# Substitutions in a minibinder against a CatB-related O-acetyltransferase

Our target was a CatB-related O-acetyltransferase from Nitrospira sp.

Target sequence: MYIEEGLIAGDYVYIGPYSQLSPQVHIGHYSSLSAHVAVVGRDHYCDTPGTPIVFSGRPPSCVTRIGADVLVGHGAILLRGITIGNGAIVGAGAVVTKDVPPYAIVGGVPARVLRYRFNEQEHAIHEAMLAEPTRRGTHPGRPR

Starting binder: SPYILIATLARLVISFLRSGGDPDVAESIVKFMKEVMEAVPERAKTDRRYRRLVRAMRRFAKKPSLRRGRRLLRAARAAL

Predicted structure:
Amino acid sequence: MYIEEGLIAGDYVYIGPYSQLSPQVHIGHYSSLSAHVAVVGRDHYCDTPGTPIVFSGRPPSCVTRIGADVLVGHGAILLRGITIGNGAIVGAGAVVTKDVPPYAIVGGVPARVLRYRFNEQEHAIHEAMLAEPTRRGTHPGRPR
Amino acid sequence: SPYILIATLARLVISFLRSGGDPDVAESIVKFMKEVMEAVPERAKTDRRYRRLVRAMRRFAKKPSLRRGRRLLRAARAAL
């Protein structure tokens, strides 16, 4: 596992082994990155000779945003600076080069929306749950 | 190291070639190239393989085509 500076992770976040995260990755609550996930992009933003870092800027697109309750499948590659909306599912081995809408299931090279997790009513219910304070979940077969 | 960037670029180009030149895939390649271009310029000064890769990327971005895609794939593989 190789995680560069600026990681911000919410409650109950899992990052699988051998994952590599470029700088400034923000991950919302309940999200899981499987094994061998990579957020890729250059981390040498300040390599412009003759320009001080303060004048080079740090564009907002350098932050990679992964929402709450996102699942990123095994071996997926995410281009740095994208936003993956709440509740999205990124298929194993996908190469994600564009923002992923909330609750979208995406896959392929390049990744495309295959379908959505929820109909309109289910989407509203899940959004309401995500707005509540974080809570520990109950797994099947485990007493509370 | 730009290895994962170059390998990922190669995967995108393979998909472009298999699709017969799908413009949406070409758009993803051009977007992804920006990260590759930012990672390799220093090395391109001293490494012929990276210099050829940069040239192939620029040519593909100007006019995406199956021929330029095949050349880009070859350059990406040589730089790995």

Every structure here was computed, and every verdict on binding comes from a prediction about the interface rather than a measurement.

## Helix 2 and the target's T97 and P110

We begin with V25T, S28M and E38D, all in the binder's second helix. This variant ranked worse than its parent, the starting design, and could not be placed reliably. V25 had rested on the target's P110, E38 on its R42, and S28 had hydrogen-bonded to its T97. Methionine would forfeit that bond and add bulk, making it a plausible culprit.

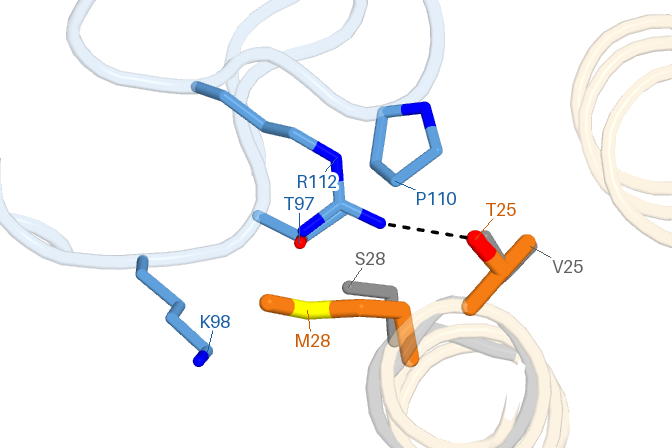
S28M and V25T near the target's T97, K98, P110 and R112, with old side chains gray, new ones orange and target residues blue. Only one of the repeated predictions is pictured each time, with dashes for its possible hydrogen bonds; the discussion ignores those that don't recur across predictions.

With Y3H and S28D, the modelled interaction got stronger. Position 3, in helix 1, made no lasting contact either way. D28 kept the hydrogen bond to the target's T97 and formed a salt bridge with its K98, while the binder's E27 lost its own. A short acid beside that lysine probably helped, though neither substitution was tested alone. This variant became the parent.

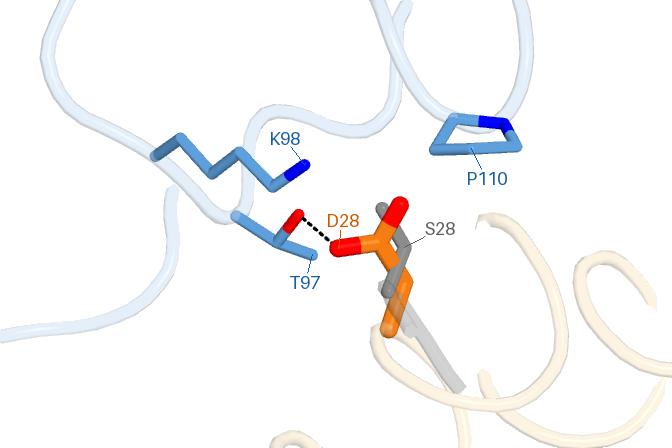
S28D beside the target's T97, K98 and P110.

The combination of S1N, T8R and D28E ranked far worse, with no dependable pose. S1 had made no steady contact, but T8 had lain against the target's V95, an awkward neighbour for a long, charged arginine. Glutamate at 28 kept the charge but may have overshot aspartate's partners.

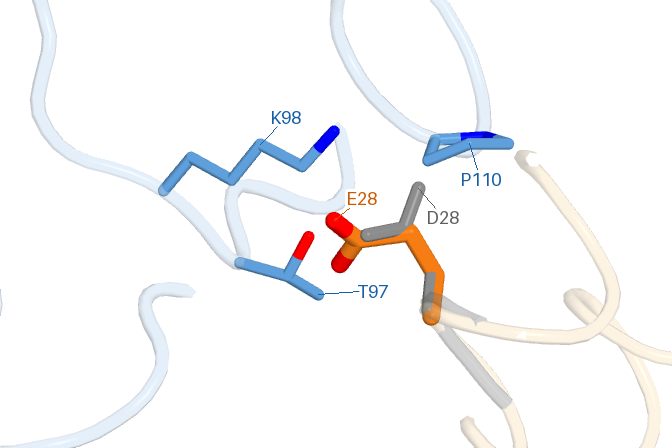
D28E laid onto the parent's pose, near the target's T97, K98 and P110.

V25T alone left the ranking about level, so it was not kept. Threonine, shaped much like valine, still sat against the target's P110. This suggests that V25T was not the main trouble in the first variant.

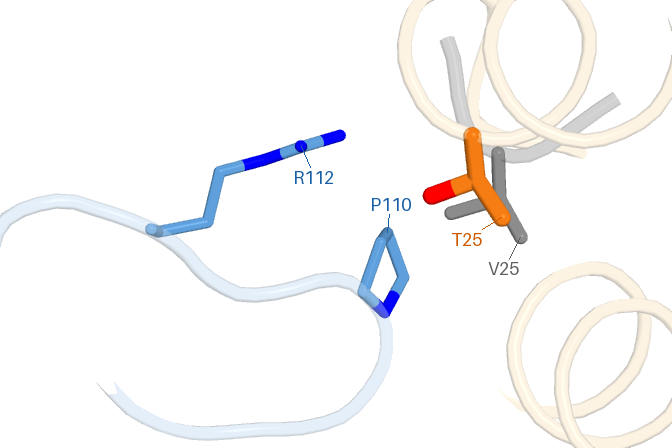
V25T next to the target's P110 and R112.

Pairing S1R with E35L weakened the modelled interaction. Position 1 still had no steady partner. In helix 2, leucine kept E35's contacts with the target's G41 and L79 but gave up a hydrogen bond to its R42 backbone and a salt bridge to its R80. The binder's L12 and D28 also lost some packing, so perhaps the branched side chain shifted the fit, although S1R may have contributed.

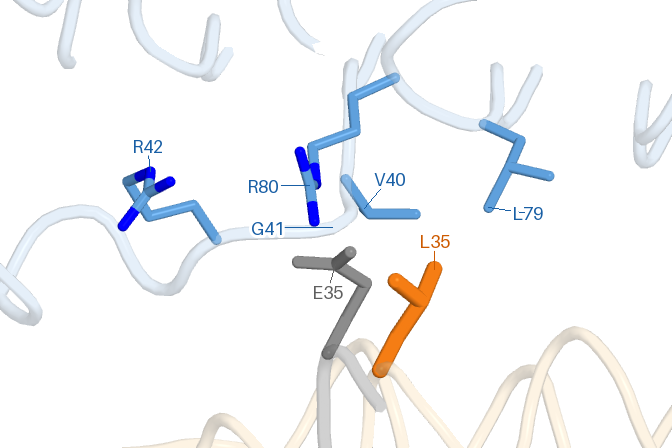
E35L among the target's V40, G41, R42, L79 and R80.

## The hydrophobic face and its borders

A variant carrying L12M and F32D ranked far worse and had no credible placement. L12, in helix 1, had nestled among the target's V95, V109 and P110, while F32, in helix 2, had covered its V40 and L79. Methionine is still hydrophobic, so the likelier problem was putting a charge where an aromatic ring had been.

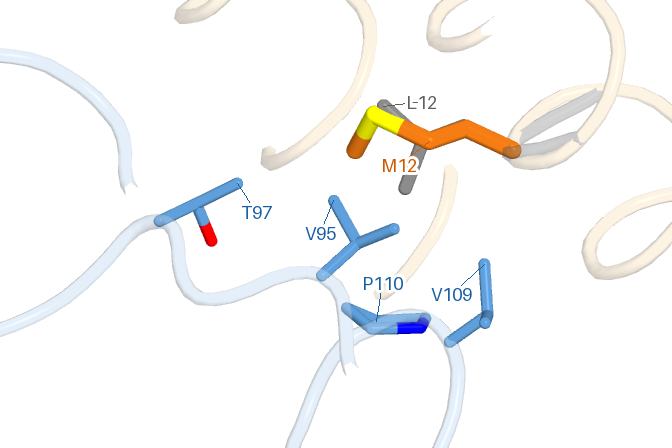
L12M laid onto the parent's pose, near the target's V95, T97, V109 and P110.

Next came S15D, E35G and E38G, and the modelled interaction became far weaker, leaving the pose uncertain. S15, in helix 1, had hydrogen-bonded to the backbone of the target's V109, and aspartate cannot ordinarily donate such a bond. The glycines removed E35's polar contacts and E38's glancing ones, and together may have loosened helix 2.

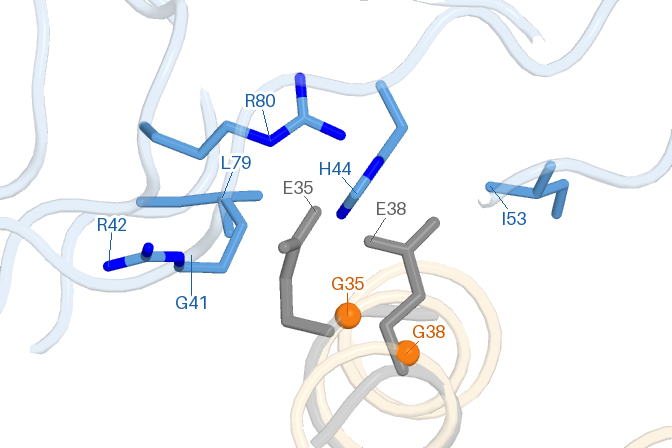
E35G and E38G laid onto the parent's pose, near the target's G41, R42, H44, I53, L79 and R80.

L5I with S15R ranked far worse, and no trustworthy complex emerged. Isoleucine was a modest change where L5, in helix 1, met the target's V40. Arginine was a much larger one, and probably could not fit where serine had approached the target's V109 backbone.

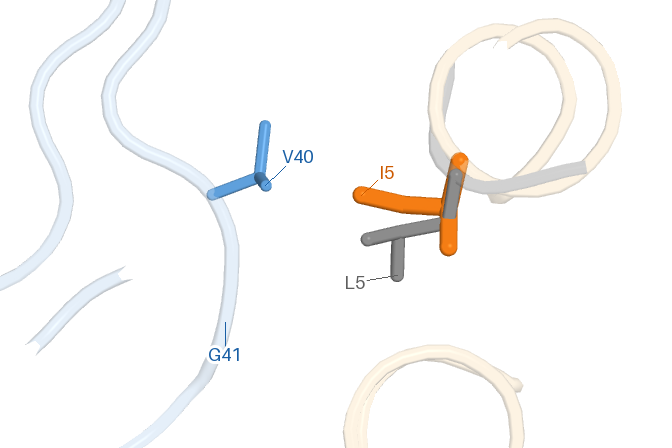
L5I laid onto the parent's pose, beside the target's V40 and G41.

For T8I, L12W and E38F, the modelled interaction was far weaker, without a settled pose. Greasy side chains might seem suited to the target's V95, which T8 and L12 both touched, but tryptophan may have overfilled leucine's space. Phenylalanine also brought a ring to the polar edge by the target's R42 and H44. We cannot separate these effects.

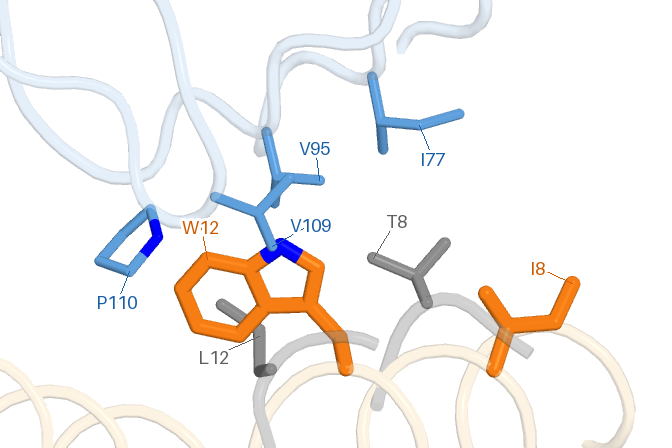
L12W and T8I laid onto the parent's pose, near the target's I77, V95, V109 and P110.

S15L, on its own, ranked far worse. This substitution was enough to leave the binder without a reliable position. Leucine is bulkier than serine and has no hydroxyl to offer the target's V109 backbone, so the site seems to need a small hydrogen-bonding residue.

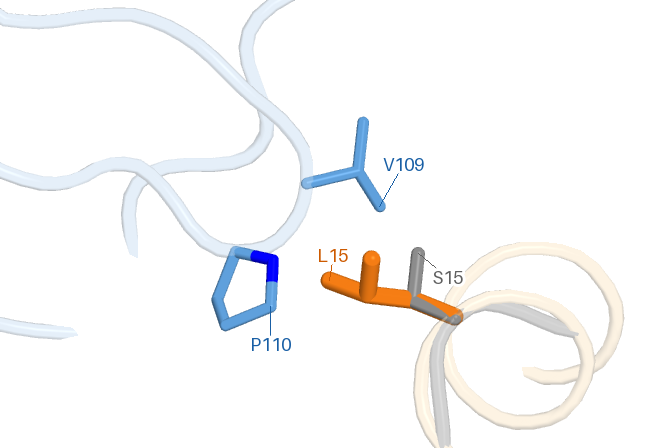
S15L laid onto the parent's pose, beside the target's V109 and P110.

Under D28E and K31E, both in helix 2, the modelled interaction weakened sharply and the placement became doubtful. K31 had leaned on the target's L79 and hydrogen-bonded to its T97 backbone, a donor role glutamate cannot fill. With the lengthened side chain at 28, this may have disrupted the fit around the target's T97 and K98. Simply adding negative charge near that lysine was evidently not enough.

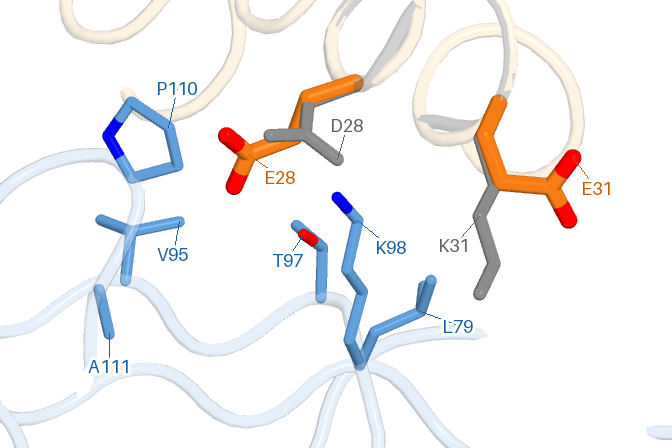
D28E and K31E laid onto the parent's pose, near the target's L79, V95, T97, K98, P110 and A111.

L5Y together with V25K ranked far worse, with no convincing pose. The parent had compact hydrophobic contacts here, L5 with the target's V40 and V25 with its P110. Either the larger ring or the long, charged lysine could have spoiled that fit.

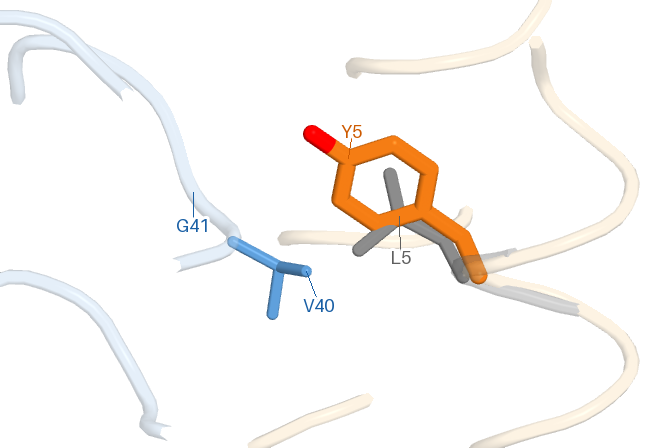
L5Y beside the target's V40 and G41.

When L5Y, S15M and F32Y came together, the modelled interaction was far weaker and its geometry unreliable. Methionine lacked the hydroxyl that had reached the target's V109, which, given S15L, might be explanation enough. The tyrosines also added polar groups near the target's V40, so their cost remains unknown.

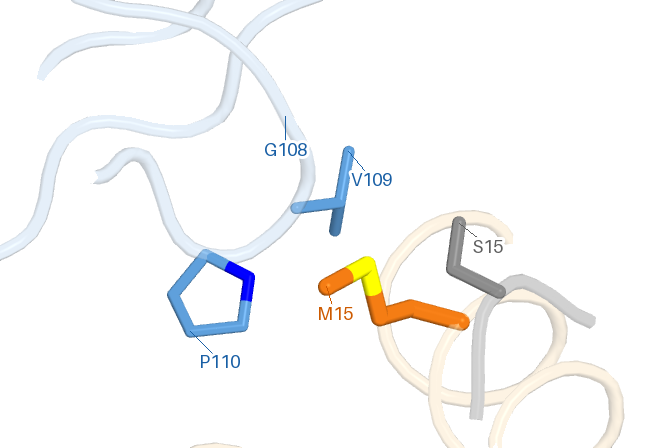
S15M near the target's G108, V109 and P110.

Within helix 1, I4V, R11E and L12K gave a variant that ranked far worse and could not be positioned with confidence. Valine shortened a side chain touching the target's V40 and I77. Glutamate could not reproduce R11's hydrogen bond to the target's G93 backbone, and lysine brought charge into L12's hydrophobic niche. The charged substitutions look the likelier causes.

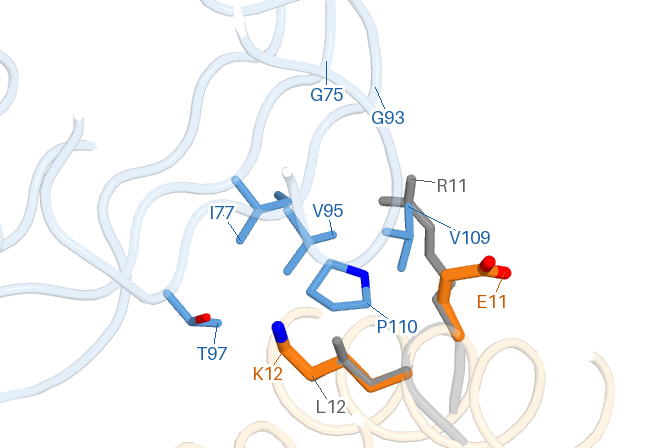
R11E and L12K laid onto the parent's pose, near the target's G75, I77, G93, V95, T97, V109 and P110.

## Contacts along the target's loops

E38D by itself left the modelled interaction essentially unchanged. Where glutamate had only grazed the target's R42 and H44, aspartate formed hydrogen bonds with both and rested against the histidine. Those extra contacts brought no clear gain, and the parent stayed.

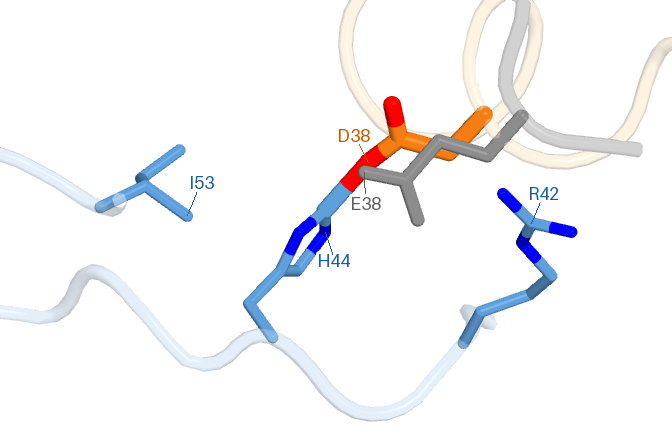
E38D near the target's R42, H44 and I53.

E35G ranked about even with the parent and was not adopted. Glycine only brushed the target's G41 and R42, and the salt bridge with its R80 disappeared. The binder's K31 lost its hydrogen bond but, like F32, gained packing on the target's T97, while E38 settled against its R42. Glutamate's contacts thus seemed dispensable, and their loss alone is a poor explanation for the E35L variant.

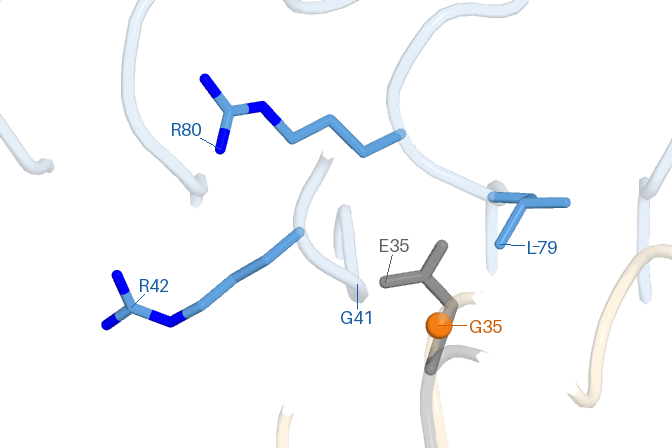
E35G near the target's G41, R42, L79 and R80.

With S15T, the ranking hardly moved and the parent stood. Threonine preserved the hydrogen bond to the target's V109 backbone and also packed against that valine. It was the only tolerated replacement here, and the only one with a hydroxyl, which supports our reading of this site.

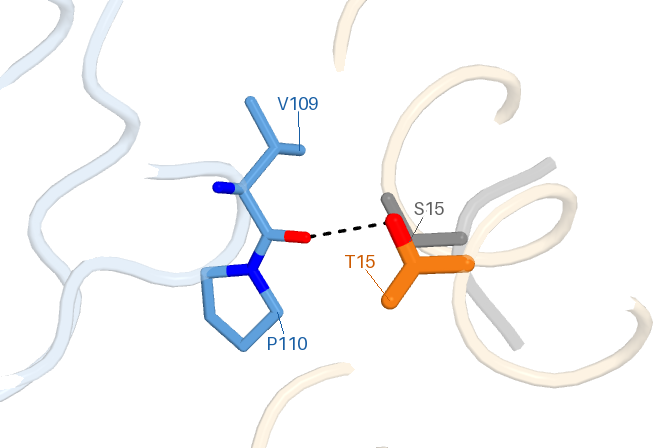
S15T beside the target's V109 and P110.

K34E, E35A and E38D together strengthened the modelled interaction. Position 34, previously without a steady partner, now grazed the target's R80. A35 touched its V40, and D38 hydrogen-bonded to its R42 backbone and lay against its H44, although the binder's F32 lost contact with the target's L79. Trading lysine for an acid near the target's arginines may have helped, as may a small, helix-friendly alanine. E38D alone had been neutral, so the gain apparently needed one or both of the others. This became the parent.

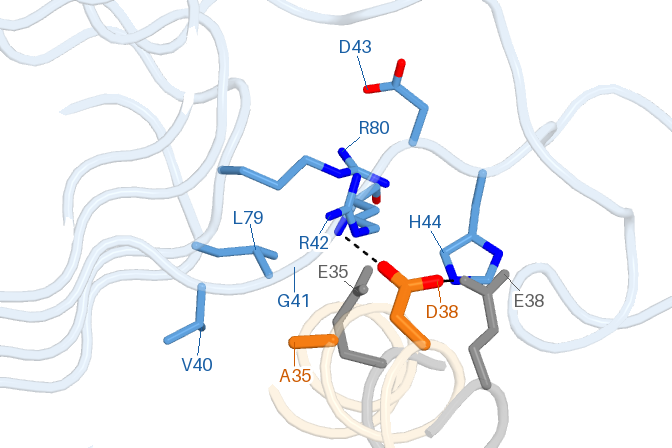
E35A and E38D near the target's V40, G41, R42, D43, H44, L79 and R80.

K31R ranked better and was carried forward. Lysine had rested on the target's L79 and T97, whereas arginine lay along its T97 and K98. The binder's E27 gained packing on that K98, and D24 gained a backbone hydrogen bond with the target's R112. Since the charge was unchanged, arginine's longer, flatter end probably helped this stretch of helix 2 settle.

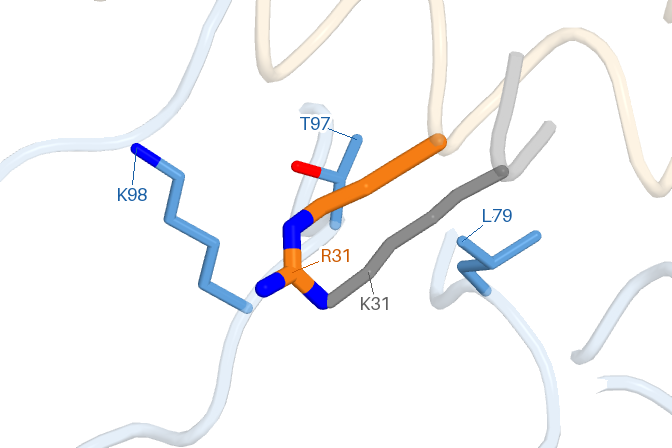
K31R near the target's L79, T97 and K98.

## The whole interface

That variant was the best overall, carrying Y3H, S28D, K31R, K34E, E35A and E38D. It ranked far better than the starting design, with a confidently predicted interface.

Final binder: SPHILIATLARLVISFLRSGGDPDVAEDIVRFMEAVMDAVPERAKTDRRYRRLVRAMRRFAKKPSLRRGRRLLRAARAAL

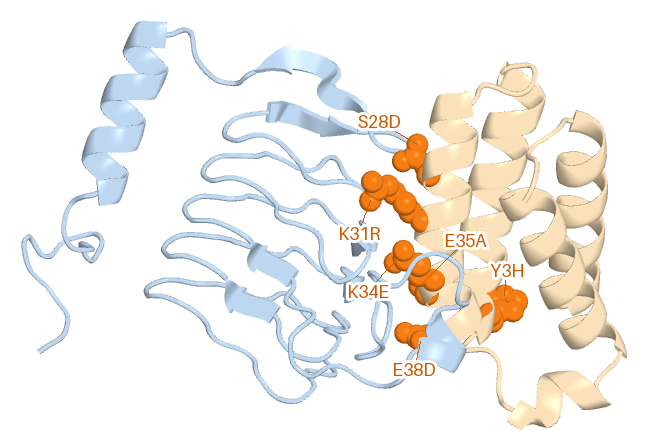
The final complex, with the target pale blue, the binder pale orange and side chains that differ from the start as orange spheres.

So what did this target want? The predictions favored a hydrophobic centre, with binder I4, L5, L12, V25 and F32, joined by the small T8, covering the target's V40, I77, V95, V109 and P110. Beside it, they favored serine or threonine at binder position 15, bonded to the target's V109 backbone. The binder's R11 kept its bond to the target's G93 backbone, though it was never tested alone.

Along helix 2, the predictions favored aspartate at 28, meeting the target's T97, K98 and R112, and arginine at 31. Further on, they favored a small residue at 35 between acids at 34 and 38, with D38 reaching the target's R42, H44 and R80.

The clearest thing to avoid was a bulky side chain lacking a hydroxyl at binder position 15. Charges or larger rings in the hydrophobic centre, and longer side chains at 28, were also disfavored in the predictions, though always in combination with other substitutions.